Shaping a nanobody against a ribonuclease P protein

The starting design is a 112-residue nanobody modelled against a largely helical patch of the ribonuclease P protein component from Bacteroidota. All structures and binding effects here are computed rather than measured.

Target sequence: MVLQSKKIKRLKGKIKFNAVFNASSVIKTDFLILRLIKNDKIEHLEVAVAVSKKLFKRAVDRNKIKRLLKEAIKKNKEDISFSGQCLFLYKGLKLPDLSLLIKEVNSLISKV

Starting design: EVQLVESGGGLVQAGGSLRLSCVASGITIKNDDMAWYRQPPGNERDWVATIFTEFTGYADSVKGRFTVSRDNAKNTLYLQMNSLEPEDTATYYCWDENKQIWGQGTLVTVSS

This is the structural model for those sequences.
Amino acid sequence: MVLQSKKIKRLKGKIKFNAVFNASSVIKTDFLILRLIKNDKIEHLEVAVAVSKKLFKRAVDRNKIKRLLKEAIKKNKEDISFSGQCLFLYKGLKLPDLSLLIKEVNSLISKV
Amino acid sequence: EVQLVESGGGLVQAGGSLRLSCVASGITIKNDDMAWYRQPPGNERDWVATIFTEFTGYADSVKGRFTVSRDNAKNTLYLQMNSLEPEDTATYYCWDENKQIWGQGTLVTVSS
């Protein structure tokens, strides 16, 4: 196998988050949006997750979705072959389960 | 003494251009995550642009018109502002995320 997984780190800092949130590279599935700045000068992927406050007004719901999405990303770690800074945004209307998110993340990363 | 000093602001007609400079002294900005913010009269300070490593990001309102860059030899951050509009009128501030330092600001006024 020629693919090697990338180490995943938390994307930190408001100004870096702002840059990624406004990135022109946008990949979508039914329930997720990936915004990505590819950066082959680093050997890891910096990741943030987000959930719309307009769609999910309760913090407990947003935090649950964020935790599930982080787990789904971790479950897909071995298939991530790119590096840089990225943001995964949940755009679904209802609370997802983990199996849905694992499938959605897999679909997103296959399109990079 | 540690400081960031902006310059290059002034009065310009709509459609015009300005180049702002942010000169750092007492610190080195080469490897720092840096940003430009602006504060329109009577409003909050808004993010404009970020530079980190070799990569940049922009607020939607300025994409295609503004370019952030850095000259490490001069320890200076730049903001090239083209196709200026009256809504670009603001005090522009330089921000160093790593060192948590603001500049003092430079006023840009765009007349119609």
């Amino acid at each position: 196998m020629v693919l090697q997984s990338k180490k995943i780190k938390r994307l930190k800092g408001k100004i870096k988050f702002n840059a990624v949130f406004n990135a022109s590279s946008v990949i979508k599935t039914d329930f997720l949006i990936l915004r990505l700045i590819k950066n082959d000068k680093i050997e890891h992927l910096e990741v943030a997750v987000a959930v719309s406050k307009k769609l999910f007004k309760r913090a407990v719901d947003r935090n649950k979705i964020k935790r599930l999405l982080k787990e789904a990303i971790k479950k897909n770690k071995e298939d991530i072959s790119f590096s840089g800074q990225c943001l995964f945004l949940y755009k679904g209307l209802k609370l997802p389960d983990l199996s849905l998110l694992i499938k959605e993340v897999n679909s997103l990363i296959s399109k990079v | 003494e540690v400081q960031l000093v902006e310059s290059g602001g002034g009065l310009v007609q709509a459609g015009g251009s300005l180049r702002l400079s942010c000169v750092a002294s007492g610190i080195t900005i080469k490897n720092d995550d840096m940003a430009w913010y602006r504060q329109p009269p009577g409003n909050e300070r808004d993010w404009v642009a970020t530079i980190f490593t070799e990569f940049t990001g922009y607020a939607d309102s300025v994409k295609g018109r503004f370019t952030v860059s850095r000259d490490n030899a001069k320890n200076t951050l730049y903001l090239q502002m083209n196709s200026l509009e009256p809504e670009d009128t603001a005090t522009y501030y330089c921000w160093d995320e790593n060192k948590q330092i603001w500049g003092q600001g430079t006023l840009v006024t765009v007349s119609s």

Numbering runs sequentially along each chain, without an antibody scheme. Target Ile15 sits at the centre, surrounded by binder Asp33 and Ala35 from the first binding loop (CDR1), framework Tyr37, Thr50 from CDR2 and Glu97 from CDR3. Binder Trp47 covers target Asn18, Ala19 and Asn22, while CDR2 reaches toward target Ile37 on a strand. Each candidate is made from, and compared with, the best design so far, called the template.

Here Phe52Pro, Phe55His, Gly57Ala and Glu97Trp lower predicted binding. Proline removes a ring lying against target Lys16, Ile37 and Gln85, and tryptophan replaces a residue that hydrogen-bonds to the backbone of target Lys14. Either loss could matter, but the candidate has no reliable pose, so its new contacts are unknown.

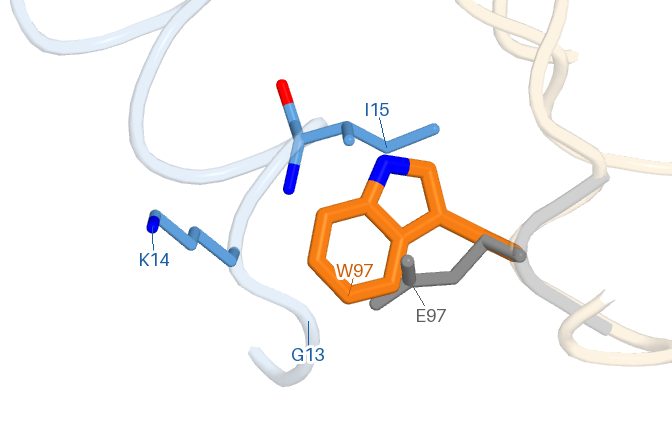
Glu97Trp is overlaid on the template near target Gly13, Lys14 and Ile15, with the old side chain gray, the new orange and target residues blue. Dashes in these pictures mark polar contacts in a single prediction; only those that persist from model to model count as bonds in the text.

With Asp33Val, Thr50His, Phe52Trp and Gly57Arg, the binder is predicted to grip worse. Valine cannot keep Asp33's salt bridge to target Lys16, and the other substitutions add bulk near the target helix. Crowding is plausible, though the placement is uncertain.

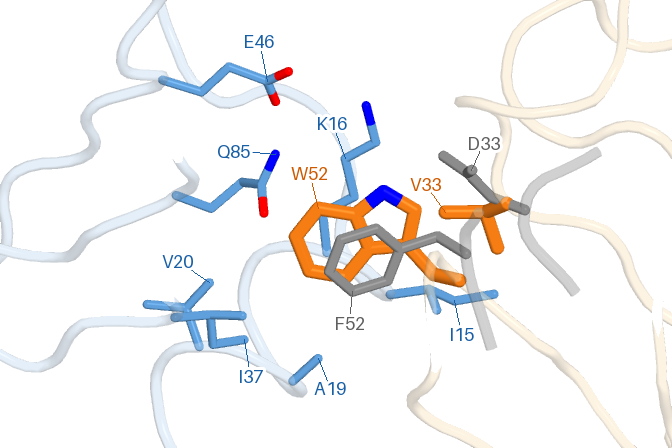
Phe52Trp and Asp33Val appear with target Ile15, Lys16, Ile37 and Gln85.

Swap in Ala35Val, Tyr58Gln and Trp95Tyr and the design ends up a weaker predicted binder, with no dependable pose. Binder Tyr58 and Trp95 only graze the target, whereas Ala35 rests against target Ile15, where a branched valine may not fit.

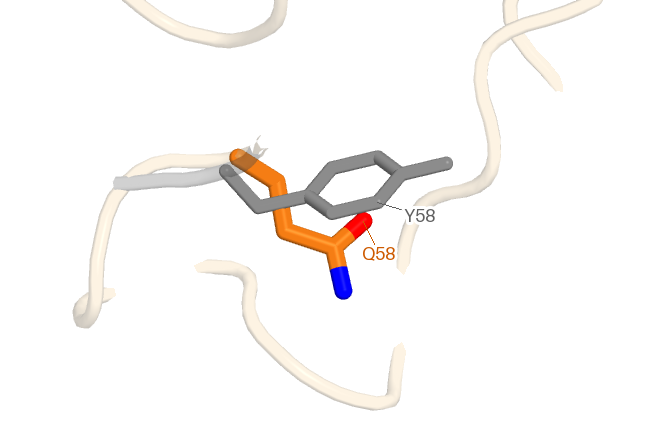
Tyr58Gln is overlaid on the template, with no target residue close enough to draw.

Against the template, Thr50Phe with Glu97Phe is computed to be worse. The original residues hydrogen-bond to the target backbone at Ile15 and Lys14, respectively. No clear pose emerges, but phenyl rings cannot supply such bonds.

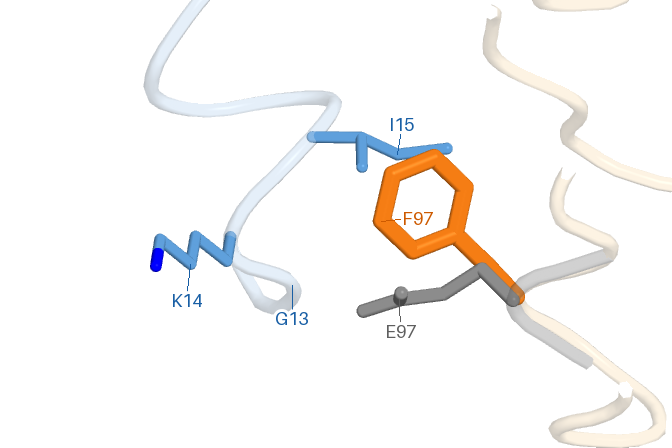
Glu97Phe is overlaid near target Gly13, Lys14 and Ile15.

The Met34His, Phe52Trp, Phe55Leu and Glu97Ser substitutions reduce predicted affinity. Both binder rings touching target Ile37 change, and serine may be too short to reach the backbone of target Lys14. The modelled complex is too uncertain to tell which matters.

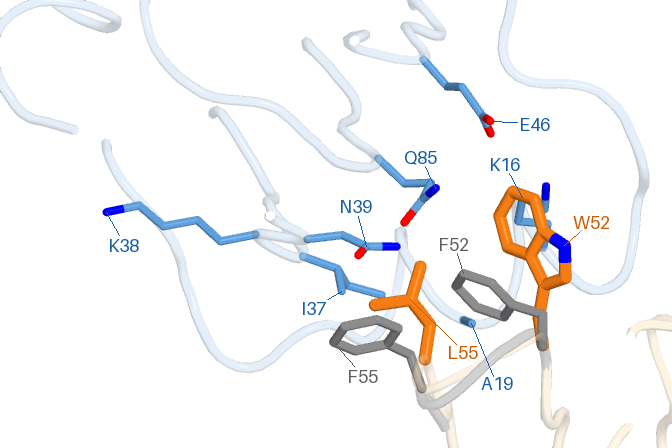
Phe52Trp and Phe55Leu are overlaid near target Lys16, Ile37 and Asn39.

The binder with Thr50Ala and Glu54Ser is expected to bind far more avidly than the template. Ala50 gives up threonine's hydrogen bond but still touches target Ile15. Ser54 trades a salt bridge with target Lys41 for hydrogen bonds to target Asn39. Meanwhile binder Phe52 leaves target Ile37 and Gln85 for Ile15 and Ala19, and binder Phe55 exchanges target Asn39 for Lys16. The smaller residue at 50 may let CDR2 settle against the helix, although neither substitution is tested alone. Both enter the template.

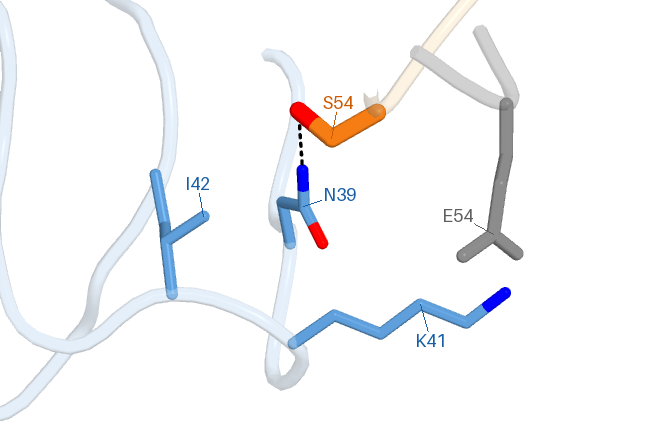
Glu54Ser appears with target Asn39, Lys41 and Ile42.

Here Ser54Met, Trp95Leu and Glu97Trp sharply lower predicted binding. Large hydrophobic side chains replace the binder's hydrogen-bonding partners for target Asn39 and Lys14. That may be the cost, but the candidate cannot be placed reliably.

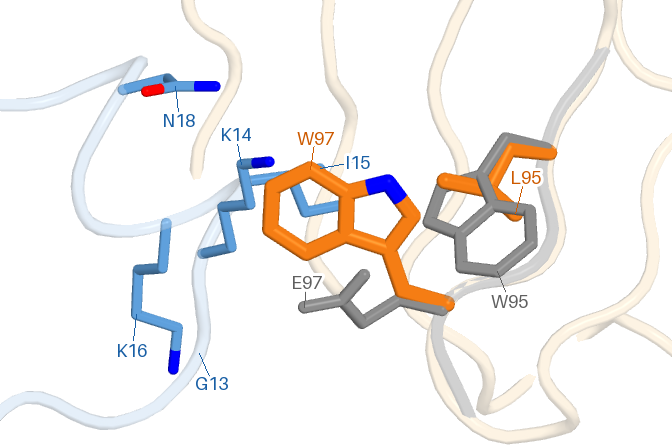
Glu97Trp and Trp95Leu are overlaid near target Gly13, Lys14 and Ile15.

With Ala50Lys, Phe52Tyr, Ser54Arg and Tyr58Ala, the modelled grip is far worse and the pose unresolved. Lysine puts a long, charged chain where a methyl group meets target Ile15, and two added positive charges probably suit this lysine-rich surface poorly.

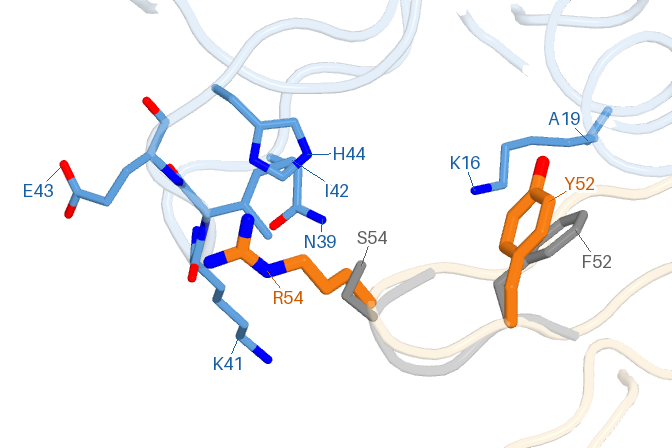
Phe52Tyr and Ser54Arg are overlaid near target Lys16, Asn39 and Lys41.

Swap in Asp33Tyr, Ala35Val, Ser54Asn and Tyr58Ser and predicted binding ends up much weaker. Binder positions 33 and 35 both touch target Ile15, so enlarging them could crowd it, though there is no trustworthy pose to check.

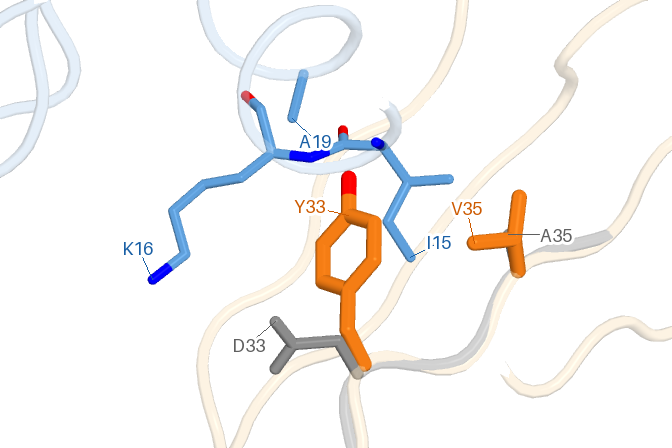
Asp33Tyr and Ala35Val are overlaid near target Ile15, Lys16 and Ala19.

Compared with the template, the candidate carrying Met34Ile, Ala35Gly, Trp95Phe and Glu97Asp is predicted to bind better. Where Trp95 only brushes target Ile15, Phe95 lies against both Lys14 and Ile15. The shorter Asp97 hydrogen-bonds to the backbone of both those target residues, where glutamate bonds only to Lys14, and also touches target Gly13. An aspartate is well suited to accepting bonds from exposed backbone amides at the start of a helix.

Binder Ile34 and Gly35 hardly touch the target, but Tyr37 gains contact with target Lys14 and a hydrogen bond to target Asn18. Smaller side chains may let the helix sit closer, outweighing the loss of binder Ser54's bonds to target Asn39 and binder Phe55's contact with target Lys16. All four substitutions carry forward and share the credit.

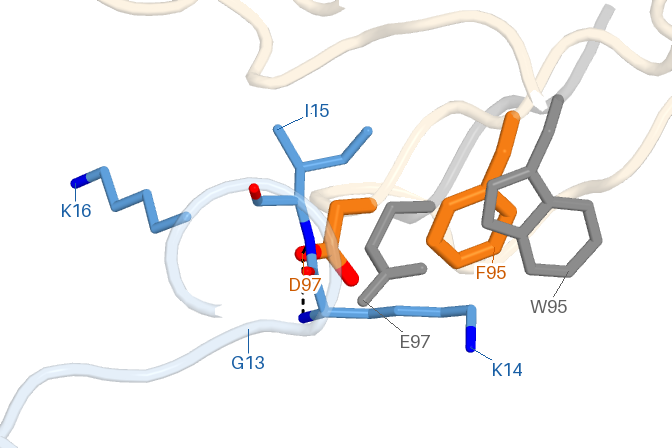
Glu97Asp and Trp95Phe appear with target Gly13, Lys14, Ile15 and Lys16.

The Ile34Met, Gly35Ala and Asp97Tyr substitutions greatly reduce predicted affinity, leaving no convincing pose. The first two restore residues that earlier templates tolerate, so suspicion falls on losing Asp97's bonds to the target backbone, although that change is not isolated.

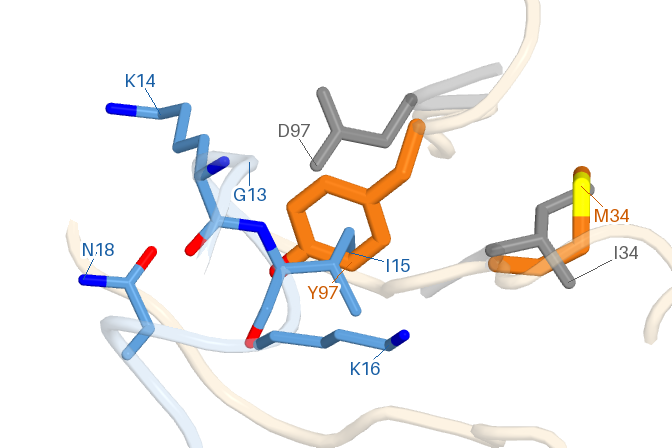
Asp97Tyr and Ile34Met are overlaid near target Gly13, Lys14 and Ile15.

The binder with Phe55Tyr, Tyr58Asp and Asp97Thr is expected to bind far less avidly. Its contacts cannot be read with confidence. In the template, Tyr58 has no steady partner and Phe55 touches only target Ile37, so losing the carboxylate at 97 seems the likeliest cause.

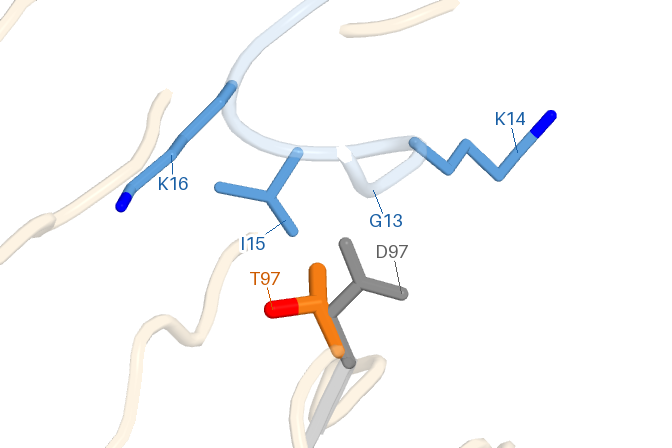
Asp97Thr is overlaid near target Gly13, Lys14 and Ile15.

Here Ile34Val and Gly35Arg lower predicted binding steeply. Valine is a conservative change, but arginine brings bulk and positive charge beside the hydrophobic target Ile15. A clash is a reasonable guess in the absence of a settled pose.

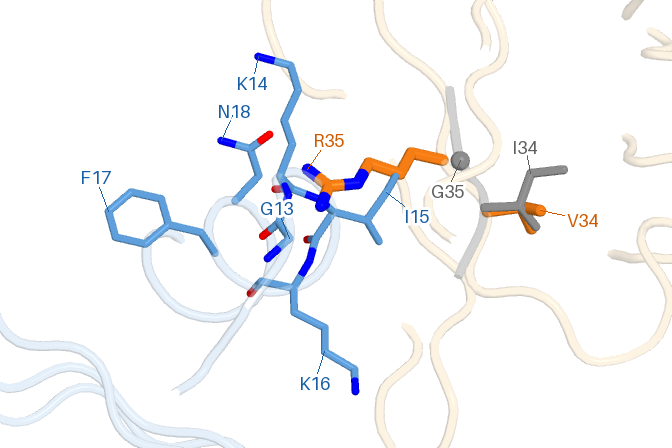
Gly35Arg and Ile34Val are overlaid near target Lys14, Ile15 and Lys16.

With Asn31Asp, Thr53Gly and Phe55Tyr, the binder is predicted to grip better. Position 31 has no steady contact before or after, Gly53 loses threonine's faint touch on target Asn39 and Ile42, and Tyr55 meets target Ile37 as phenylalanine does. These contacts do not explain the gain, though added negative charge or a freer loop might. All three substitutions join the template.

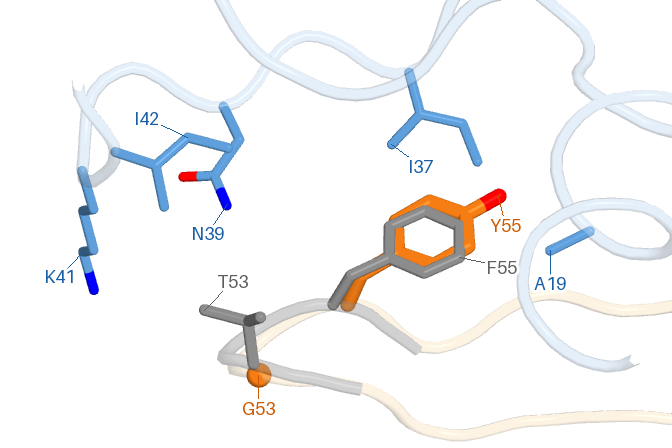
Phe55Tyr and Thr53Gly appear with target Ile37, Asn39 and Ile42.

Swap in Asp31Asn, Tyr55Phe and Phe95Trp and the design ends up a weaker predicted binder. All three restore starting residues. Asn31 makes no steady contact, Phe55 touches target Ala19 as well as Ile37, and Trp95 keeps the contacts with target Lys14 and Ile15. No lost contact accounts for the decline.

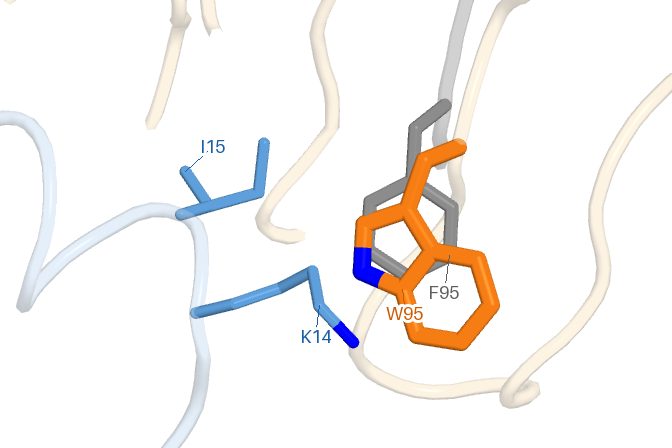
Phe95Trp appears with target Lys14 and Ile15.

Set against the template, Gly35Asp, Phe52Leu, Ser54Thr and Phe95Tyr are computed to be far worse, with the pose in doubt. Aspartate may bury a charge beside target Ile15, and leucine may not match the ring that spans target Ile15, Lys16, Ala19 and Gln85. The template stays as it is.

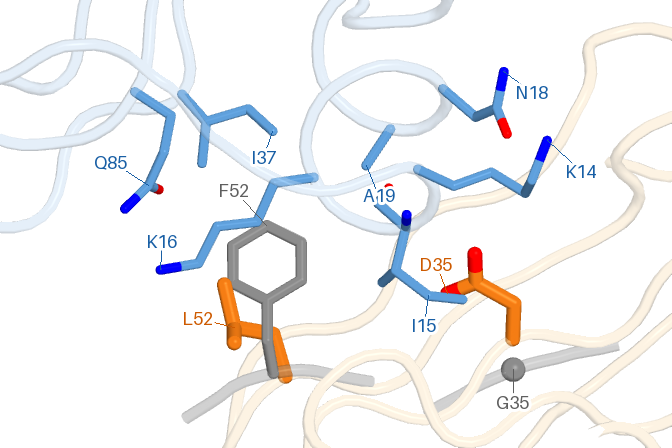
Phe52Leu and Gly35Asp are overlaid near target Ile15, Lys16, Ala19 and Gln85.

The best design overall carries Asn31Asp, Met34Ile, Ala35Gly, Thr50Ala, Thr53Gly, Glu54Ser, Phe55Tyr, Trp95Phe and Glu97Asp. It is predicted to bind far better than the start, and its interface is modelled with confidence.

Final design: EVQLVESGGGLVQAGGSLRLSCVASGITIKDDDIGWYRQPPGNERDWVAAIFGSYTGYADSVKGRFTVSRDNAKNTLYLQMNSLEPEDTATYYCFDDNKQIWGQGTLVTVSS

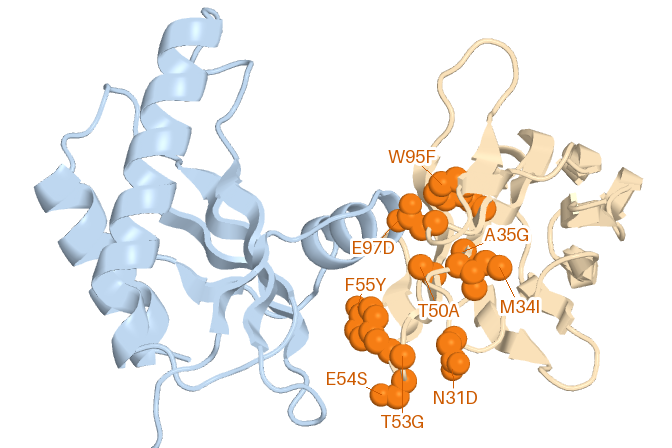
The final complex shows the target in pale blue and the binder in pale orange, with side chains that differ from the start as orange spheres.

The predictions favor a binder that encloses target Ile15, with small residues at 35 and 50 and aromatic walls from Tyr37, Phe52 and Phe95. They favor acidic side chains at the rim, where binder Asp97 bonds to the backbone of target Lys14 and Ile15, and binder Asp33 pairs with target Lys16. The framework contributes too: Tyr37 hydrogen-bonds to target Asn18, Trp47 covers the helix, and Trp102 meets target Lys14. At the edge, a ring at binder position 55 rests on target Ile37, and the starting salt bridge from position 54 appears dispensable.

Because the substitutions come in groups, each preference is an inference. With that caution, the predictions argue against bulk or charge at binder positions 35 and 50, replacing Phe52, removing the acid at 33 or 97, and adding positive charge opposite this lysine-rich surface.